Interviewer: The target is ferrous iron transport protein A: MSNRAEKMKKILNQMRYGEKGRIVEIKTTGLRAKLMGMNIRIGKEVKMLAKQPLKGPVAIEVENAQTSLSQEMAKQIVVEV

The starting antibody Fv, with heavy (HC) and light (LC) chains each numbered sequentially, is: VH: QVQLQESGPGLVKPSETLSLTCTVSGFPVTKDFSHWVRQAPGKGLEWLGVIYHTTPTIYNTPFTSRLTISVDTSKNQFSLKLSSVTAADTAVYYCARLSVETGMHWGQGTLVTVSS VL: EIVLTQSPDFQSVTPKEKVTITCRASQSVADDLHWYQQKPDQSPKLLIKHADELMSGIPSRFSGSGSGTDFTLTINSLEAEDAATYYCQQLIYAPFTFGQGTKLEIK

Predicted structure:
């Protein structure tokens, strides 16, 4: 049985540099409206562009636009890689 | 096949600007990260910086005031400019695609000598 | 900046013996630590990605282990062709630093 065909889920702030994933869950409904205004919603593909070793923001790409998210917001977003 | 090739002058005078170009084939330069790395003779690898076509460039800290990396999407190239060079900047310069997820690709390297 | 410190800087080794090279990170890089081999006048070659994933075409005598801050590259039975300089690199946070390198020579 090949586990390589099964996609891996992770919290967005755990994405590796340059990794692509698809948003499959946003853990809290309180952030969905704010994130939709940033074009971040279930079904969108994201690419990790930059992270900092301290609790600085992460930079991601969604549909050729760059967006910065706090670490706290990023850990509420689940992606499938 | 993804291939990267460095080009530019092999000899640069002190205080001038070192300028190199990396020609990328087999993959659009806009679709992944483009890195520069150097290696002084007999020394280790030193990461210089990275560009993604839509983001601000990220440079290694000692180079933030002297280094510029840019992309020419029409030629599928990216470039390095290092200003105010000294003998300490003599090195083999590599362009690279450093992505374990999409593939590691290195140019063959080009020696740039900084000498009067 | 994440500093990667390799040990040893240099080692002269008899063929068929086991070689262990370490890489210590100044802060956690999770498993985003990668090992390269570089022979004279060549570009670096990726041996192991993500600490322990051997790349296709690399001999099984090479292995990697570790997570967080402490990582090890092992060559279980050294061959003459393994004489080279070995580097670790982290790709978790920019600047994407390399270790200082470990040069292996054959006795």

None of these binders has been made or tested, so structures and binding effects alike are predictions.

The first step pairs HC Glu101→Leu with LC Asp32→Ala. The glutamate sits near the like-charged target Glu19, and the aspartate grazes target Arg16. Does the pair favour or disfavour binding?

Designer: It disfavours predicted binding, so the start remains the working design. No reliable pose emerges. Any relief of charge repulsion is apparently outweighed, but neither replacement can be singled out.

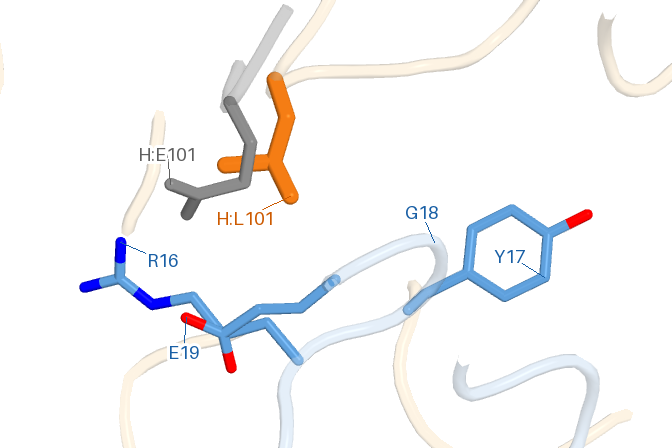
HC Glu101→Leu near target Arg16 to Glu19, with the old side chain gray, the new one orange and target residues blue. Only one of the repeated predictions is pictured each time, with dashes for its possible hydrogen bonds; a bond that most other predictions lack is treated as absent in the text.

Interviewer: LC Phe96, in CDR-L3, rests against target Tyr17. Is binding lost with LC Phe96→Leu?

Designer: Yes, predicted binding declines. The pose is uncertain, but a smaller, nonaromatic side chain may support that tyrosine less well in this design.

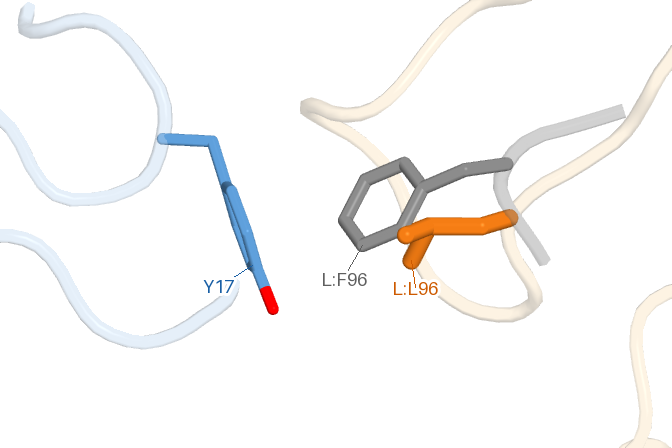
LC Phe96→Leu beside target Tyr17.

Interviewer: HC Val50, in CDR-H2, just brushes target Tyr17. True or false: with HC Val50→Ser, the binder no longer binds as well as the working design.

Designer: True, it is predicted to bind less well. With so faint an original contact and no dependable new pose, the contacts don't explain why.

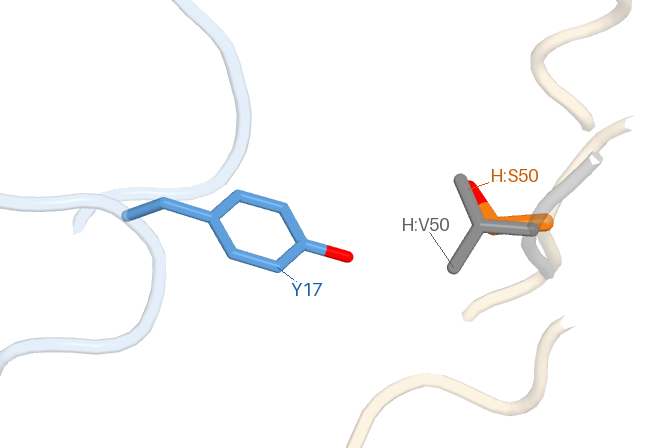
HC Val50→Ser beside target Tyr17.

Interviewer: LC Ala94, in CDR-L3, scarcely reaches target Lys51. Would I regret ordering LC Ala94→Leu?

Designer: Not really; predicted binding is about the same. Leucine meets target Ala50 and forms a backbone-to-backbone hydrogen bond with target Lys51, while HC His35 gains a hydrogen bond to target Tyr17. These bring no clear benefit, so alanine stays.

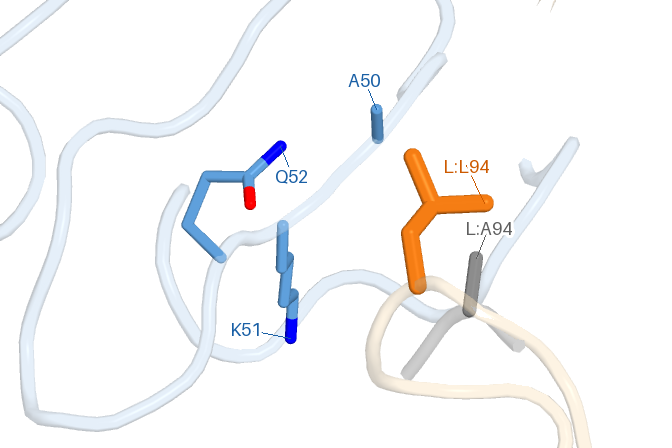
LC Ala94→Leu with target Ala50, Lys51 and Gln52.

Interviewer: Next come HC Asp32→Trp and LC Tyr93→Glu together. The CDR-H1 aspartate grazes target Lys47, and the CDR-L3 tyrosine lies along target Lys51, Gln52 and Pro53. How does binding respond?

Designer: The pair strongly disfavours predicted binding and gives no trustworthy pose. Glutamate may forfeit the ring's broad packing, or tryptophan may crowd its surroundings. This step can't separate the two.

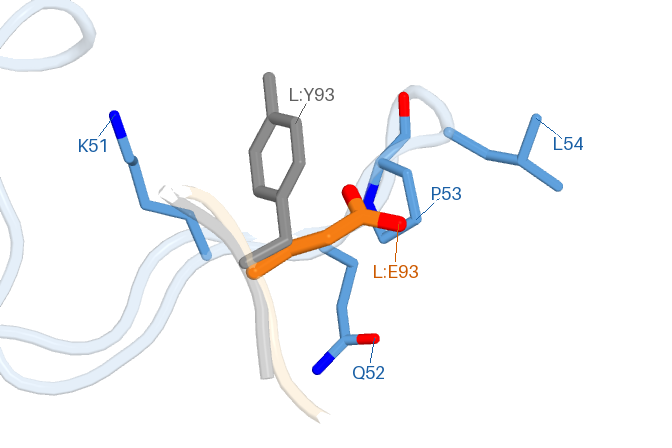
LC Tyr93→Glu, laid onto the earlier design's pose, with target Lys51, Gln52, Pro53 and Leu54.

Interviewer: HC Thr55, in CDR-H2, touches target Leu49 and Gln66. Does HC Thr55→Arg cost any binding?

Designer: No, predicted binding is preserved. Arginine keeps target Gln66 but leaves Leu49, while LC Asp32 settles against target Arg16. The changes may offset each other, and threonine is retained.

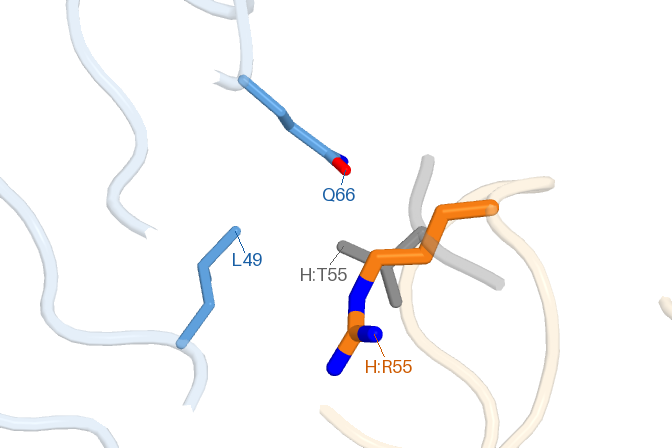
HC Thr55→Arg with target Leu49 and Gln66.

Interviewer: LC His50, in CDR-L2, lies against target Arg16 and hydrogen-bonds to it. True or false: LC His50→Asp falls short of the working design.

Designer: True, it is expected to bind less well, despite placing an acid near an arginine. Without a reliable pose, I can only infer that the histidine's shape and reach matter more than added charge.

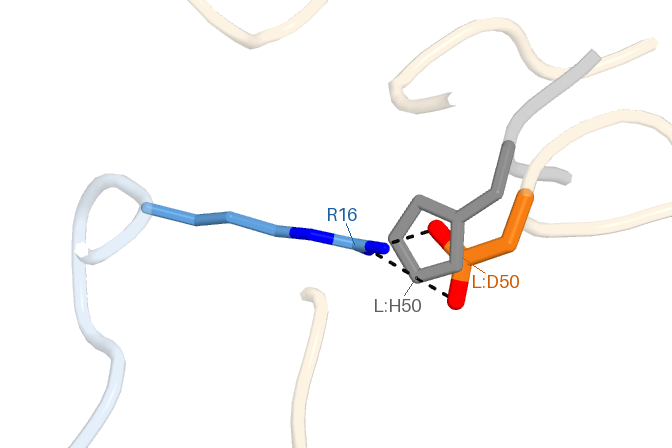
LC His50→Asp beside target Arg16.

Interviewer: HC Pro56, in CDR-H2, makes only glancing contact with target Gln66. Is HC Pro56→Phe an order I'd regret?

Designer: No, it improves predicted binding and joins the working design. The ring spreads over target Leu49, Ala50, Ala59 and Gln66, probably burying a largely nonpolar strand surface that proline leaves uncovered. HC His35 trades packing for a hydrogen bond to target Tyr17. HC Lys31 loses its backbone hydrogen bond to target Lys47, and HC Thr55 leaves target Gln66.

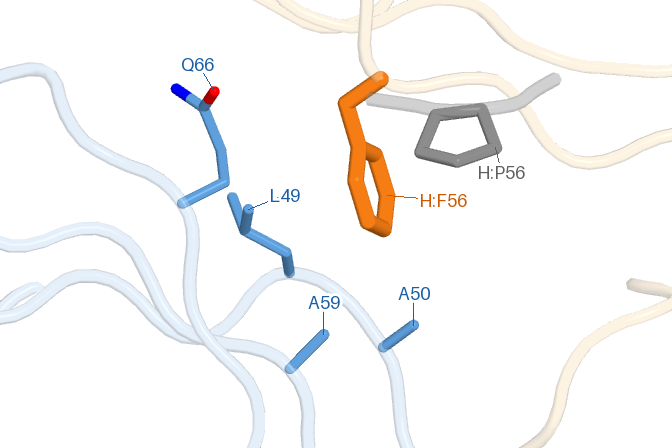
HC Pro56→Phe with target Leu49, Ala50, Ala59 and Gln66.

Interviewer: With phenylalanine covering that patch, does HC Phe56→His favour or disfavour binding?

Designer: It disfavours predicted binding, so phenylalanine stays. Histidine still reaches target Leu49 and Gln66 but misses Ala50 and Ala59. A smaller, more polar ring seems a poorer match for those methyl groups.

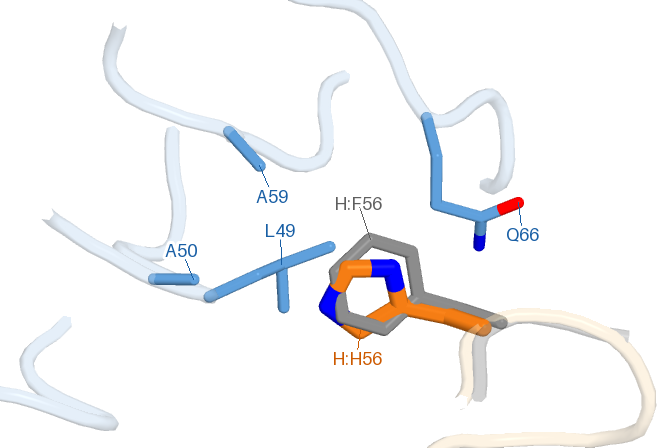
HC Phe56→His with target Leu49, Ala50, Ala59 and Gln66.

Interviewer: HC Leu98, in CDR-H3, only skims target Tyr17. Is binding lost with HC Leu98→Tyr?

Designer: No, there is a large predicted gain, and the replacement is carried forward. The new ring presses against target Tyr17, and HC His35 packs there again. At target Lys47, HC Lys31 recovers its backbone hydrogen bond and HC Asp32 forms a salt bridge. Filling the space beside the target's tyrosine plausibly seats the neighbouring loop better too.

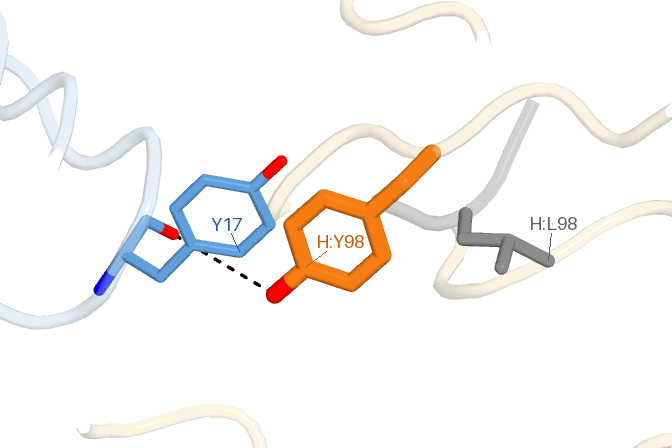
HC Leu98→Tyr beside target Tyr17.

Interviewer: In CDR-L3, LC Leu91 contacts target Tyr17, and LC Ile92 brushes target Lys51. True or false: with LC Leu91→Met and LC Ile92→Trp, the binder no longer matches the working design.

Designer: False; it is predicted to bind better, and both are kept. Methionine stays on target Tyr17, while tryptophan spans target Gln14, Met15 and Lys51. LC Asp32 gains a hydrogen bond to the backbone of target Tyr17, and LC Ala94 bonds backbone to backbone with target Lys51. HC Lys31 loses its bond to target Lys47, and HC Val100 comes away from target Arg16. The indole's wider coverage may help, but neither replacement is assessed alone.

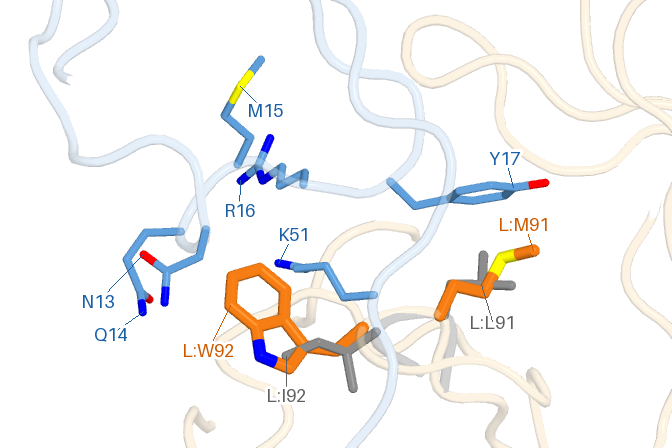
LC Ile92→Trp and LC Leu91→Met with target Asn13 to Tyr17 and Lys51.

Interviewer: LC Phe96 still rests on target Tyr17. Would I regret ordering LC Phe96→Leu in this background?

Designer: Not really; predicted binding is essentially unchanged, and phenylalanine stays. Leucine maintains the contact. The same replacement hurts the starting design, so the added support around target Tyr17 may now make this ring less necessary.

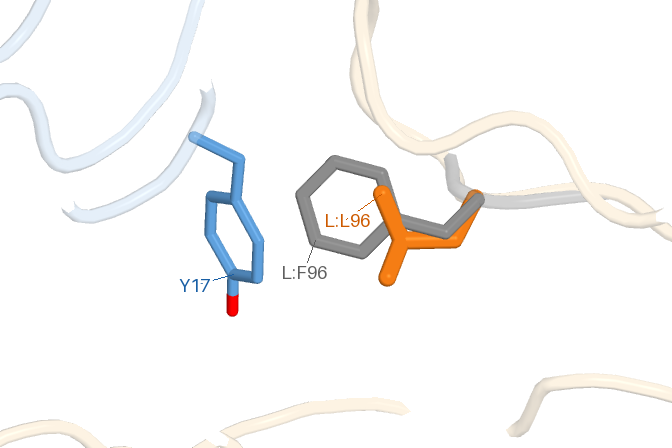
LC Phe96→Leu next to target Tyr17.

Interviewer: LC Asp32, in CDR-L1, hydrogen-bonds to the backbone of target Tyr17. Comment on whether LC Asp32→Tyr favours binding.

Designer: It strongly disfavours predicted binding and is dropped. Tyrosine keeps that bond and adds packing against target Arg16 and Tyr17. However, target Arg16 loses its packing with LC His50 and its salt bridge with LC Glu53, and the bridge from HC Asp32 to target Lys47 also goes. The bulky, neutral ring probably disrupts the charged network around the arginine.

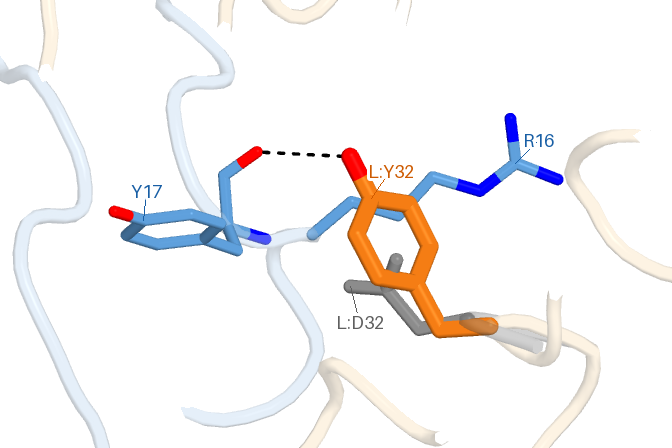
LC Asp32→Tyr with target Arg16 and Tyr17.

Interviewer: HC Tyr98 sits against target Tyr17, and LC Ala94 shares a backbone hydrogen bond with target Lys51. Is binding lost with HC Tyr98→Val plus LC Ala94→Phe?

Designer: Yes, predicted binding declines, and neither is kept. Valine still touches target Tyr17, while phenylalanine retains the backbone bond and reaches target Tyr17 and Ala50. LC His50 gains a hydrogen bond to target Arg16, but HC Asp32 loses its salt bridge to target Lys47. A cost from removing HC Tyr98 would fit its earlier benefit, though the phenylalanine could also contribute.

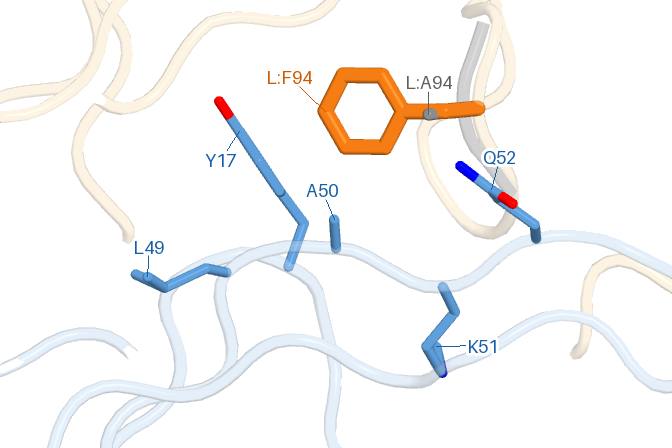
LC Ala94→Phe with target Tyr17 and Leu49 to Gln52.

Interviewer: LC Met91 leans on target Tyr17. True or false: LC Met91→Phe binds less well than the working design.

Designer: False; it is expected to bind about as well. Phenylalanine contacts the same tyrosine, suggesting that either sizeable hydrophobic side chain serves. Methionine remains.

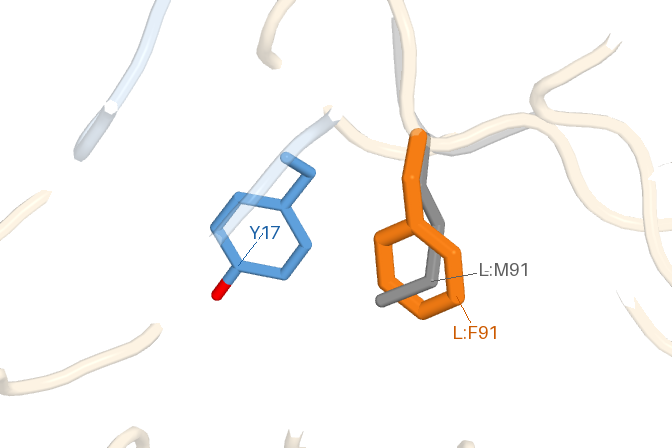
LC Met91→Phe beside target Tyr17.

Interviewer: HC Val100, in CDR-H3, covers target Gly18 and Glu19. Is HC Val100→Tyr something I'd regret ordering?

Designer: Not really; predicted binding hardly moves, so valine stays. Tyrosine keeps those contacts, lies against target Arg16, and hydrogen-bonds to target Arg16 and Glu19. HC Tyr98 also gains a hydrogen bond to the backbone of target Tyr17. The new bonds may only repay the cost of taking polar groups out of water.

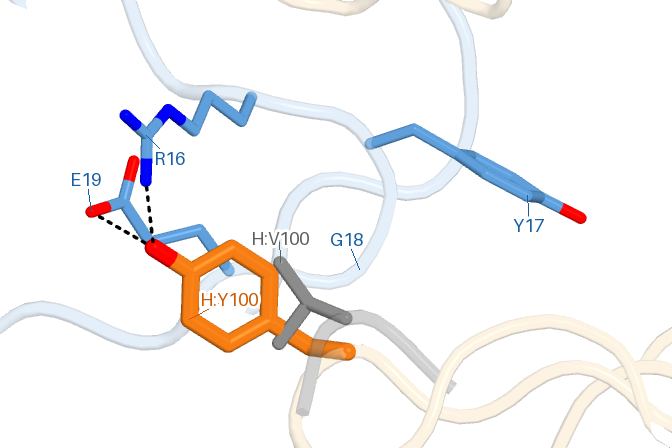
HC Val100→Tyr with target Arg16, Tyr17, Gly18 and Glu19.

Interviewer: Which design is best overall?

Designer: The one carrying HC Pro56→Phe, HC Leu98→Tyr, LC Leu91→Met and LC Ile92→Trp, which is predicted to bind far better than the start: VH: QVQLQESGPGLVKPSETLSLTCTVSGFPVTKDFSHWVRQAPGKGLEWLGVIYHTTFTIYNTPFTSRLTISVDTSKNQFSLKLSSVTAADTAVYYCARYSVETGMHWGQGTLVTVSS VL: EIVLTQSPDFQSVTPKEKVTITCRASQSVADDLHWYQQKPDQSPKLLIKHADELMSGIPSRFSGSGSGTDFTLTINSLEAEDAATYYCQQMWYAPFTFGQGTKLEIK

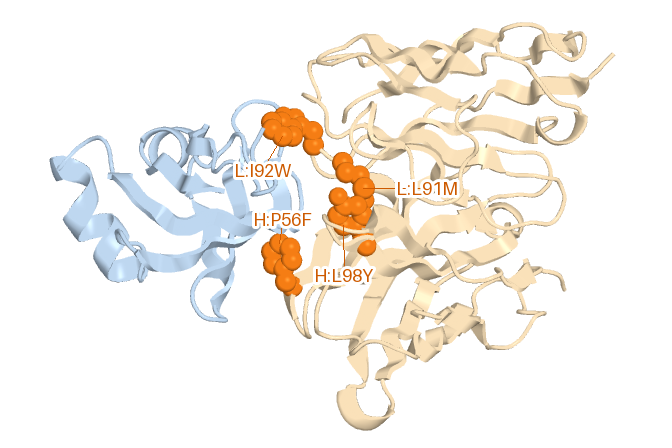
The whole final complex, with the target pale blue, the binder pale orange and side chains that differ from the start as orange spheres.

Interviewer: What does this target want from a binder?

Designer: The predictions favour enclosing target Tyr17 in aromatic and hydrophobic side chains. Tyrosine at HC 98 gives the clearest gain, joining HC Phe33 and His35. LC 91 accepts methionine or phenylalanine, while LC 96 tolerates leucine only in the improved background.

On the target's strands, they favour a nonpolar ring at HC 56 over target Leu49, Ala50 and Ala59, with HC Tyr52 hydrogen-bonding to target Glu61 and HC Asp32 pairing with target Lys47. LC Trp92, favoured together with LC Met91, joins LC Tyr93 in laying broad rings around target Lys51. Target Arg16 is held by the acidic LC Asp31 and Glu53 and the ring of LC His50, with LC Asp32 bonding to the adjacent backbone.

They argue against histidine at HC 56, serine at HC 50, aspartate at LC 50 and especially tyrosine at LC 32, as well as the pairing of HC Trp32 with LC Glu93. Larger side chains at HC 55, HC 100 and LC 94 bring no clear predicted gain, so a new contact is best judged alongside what happens to the rest of the interface.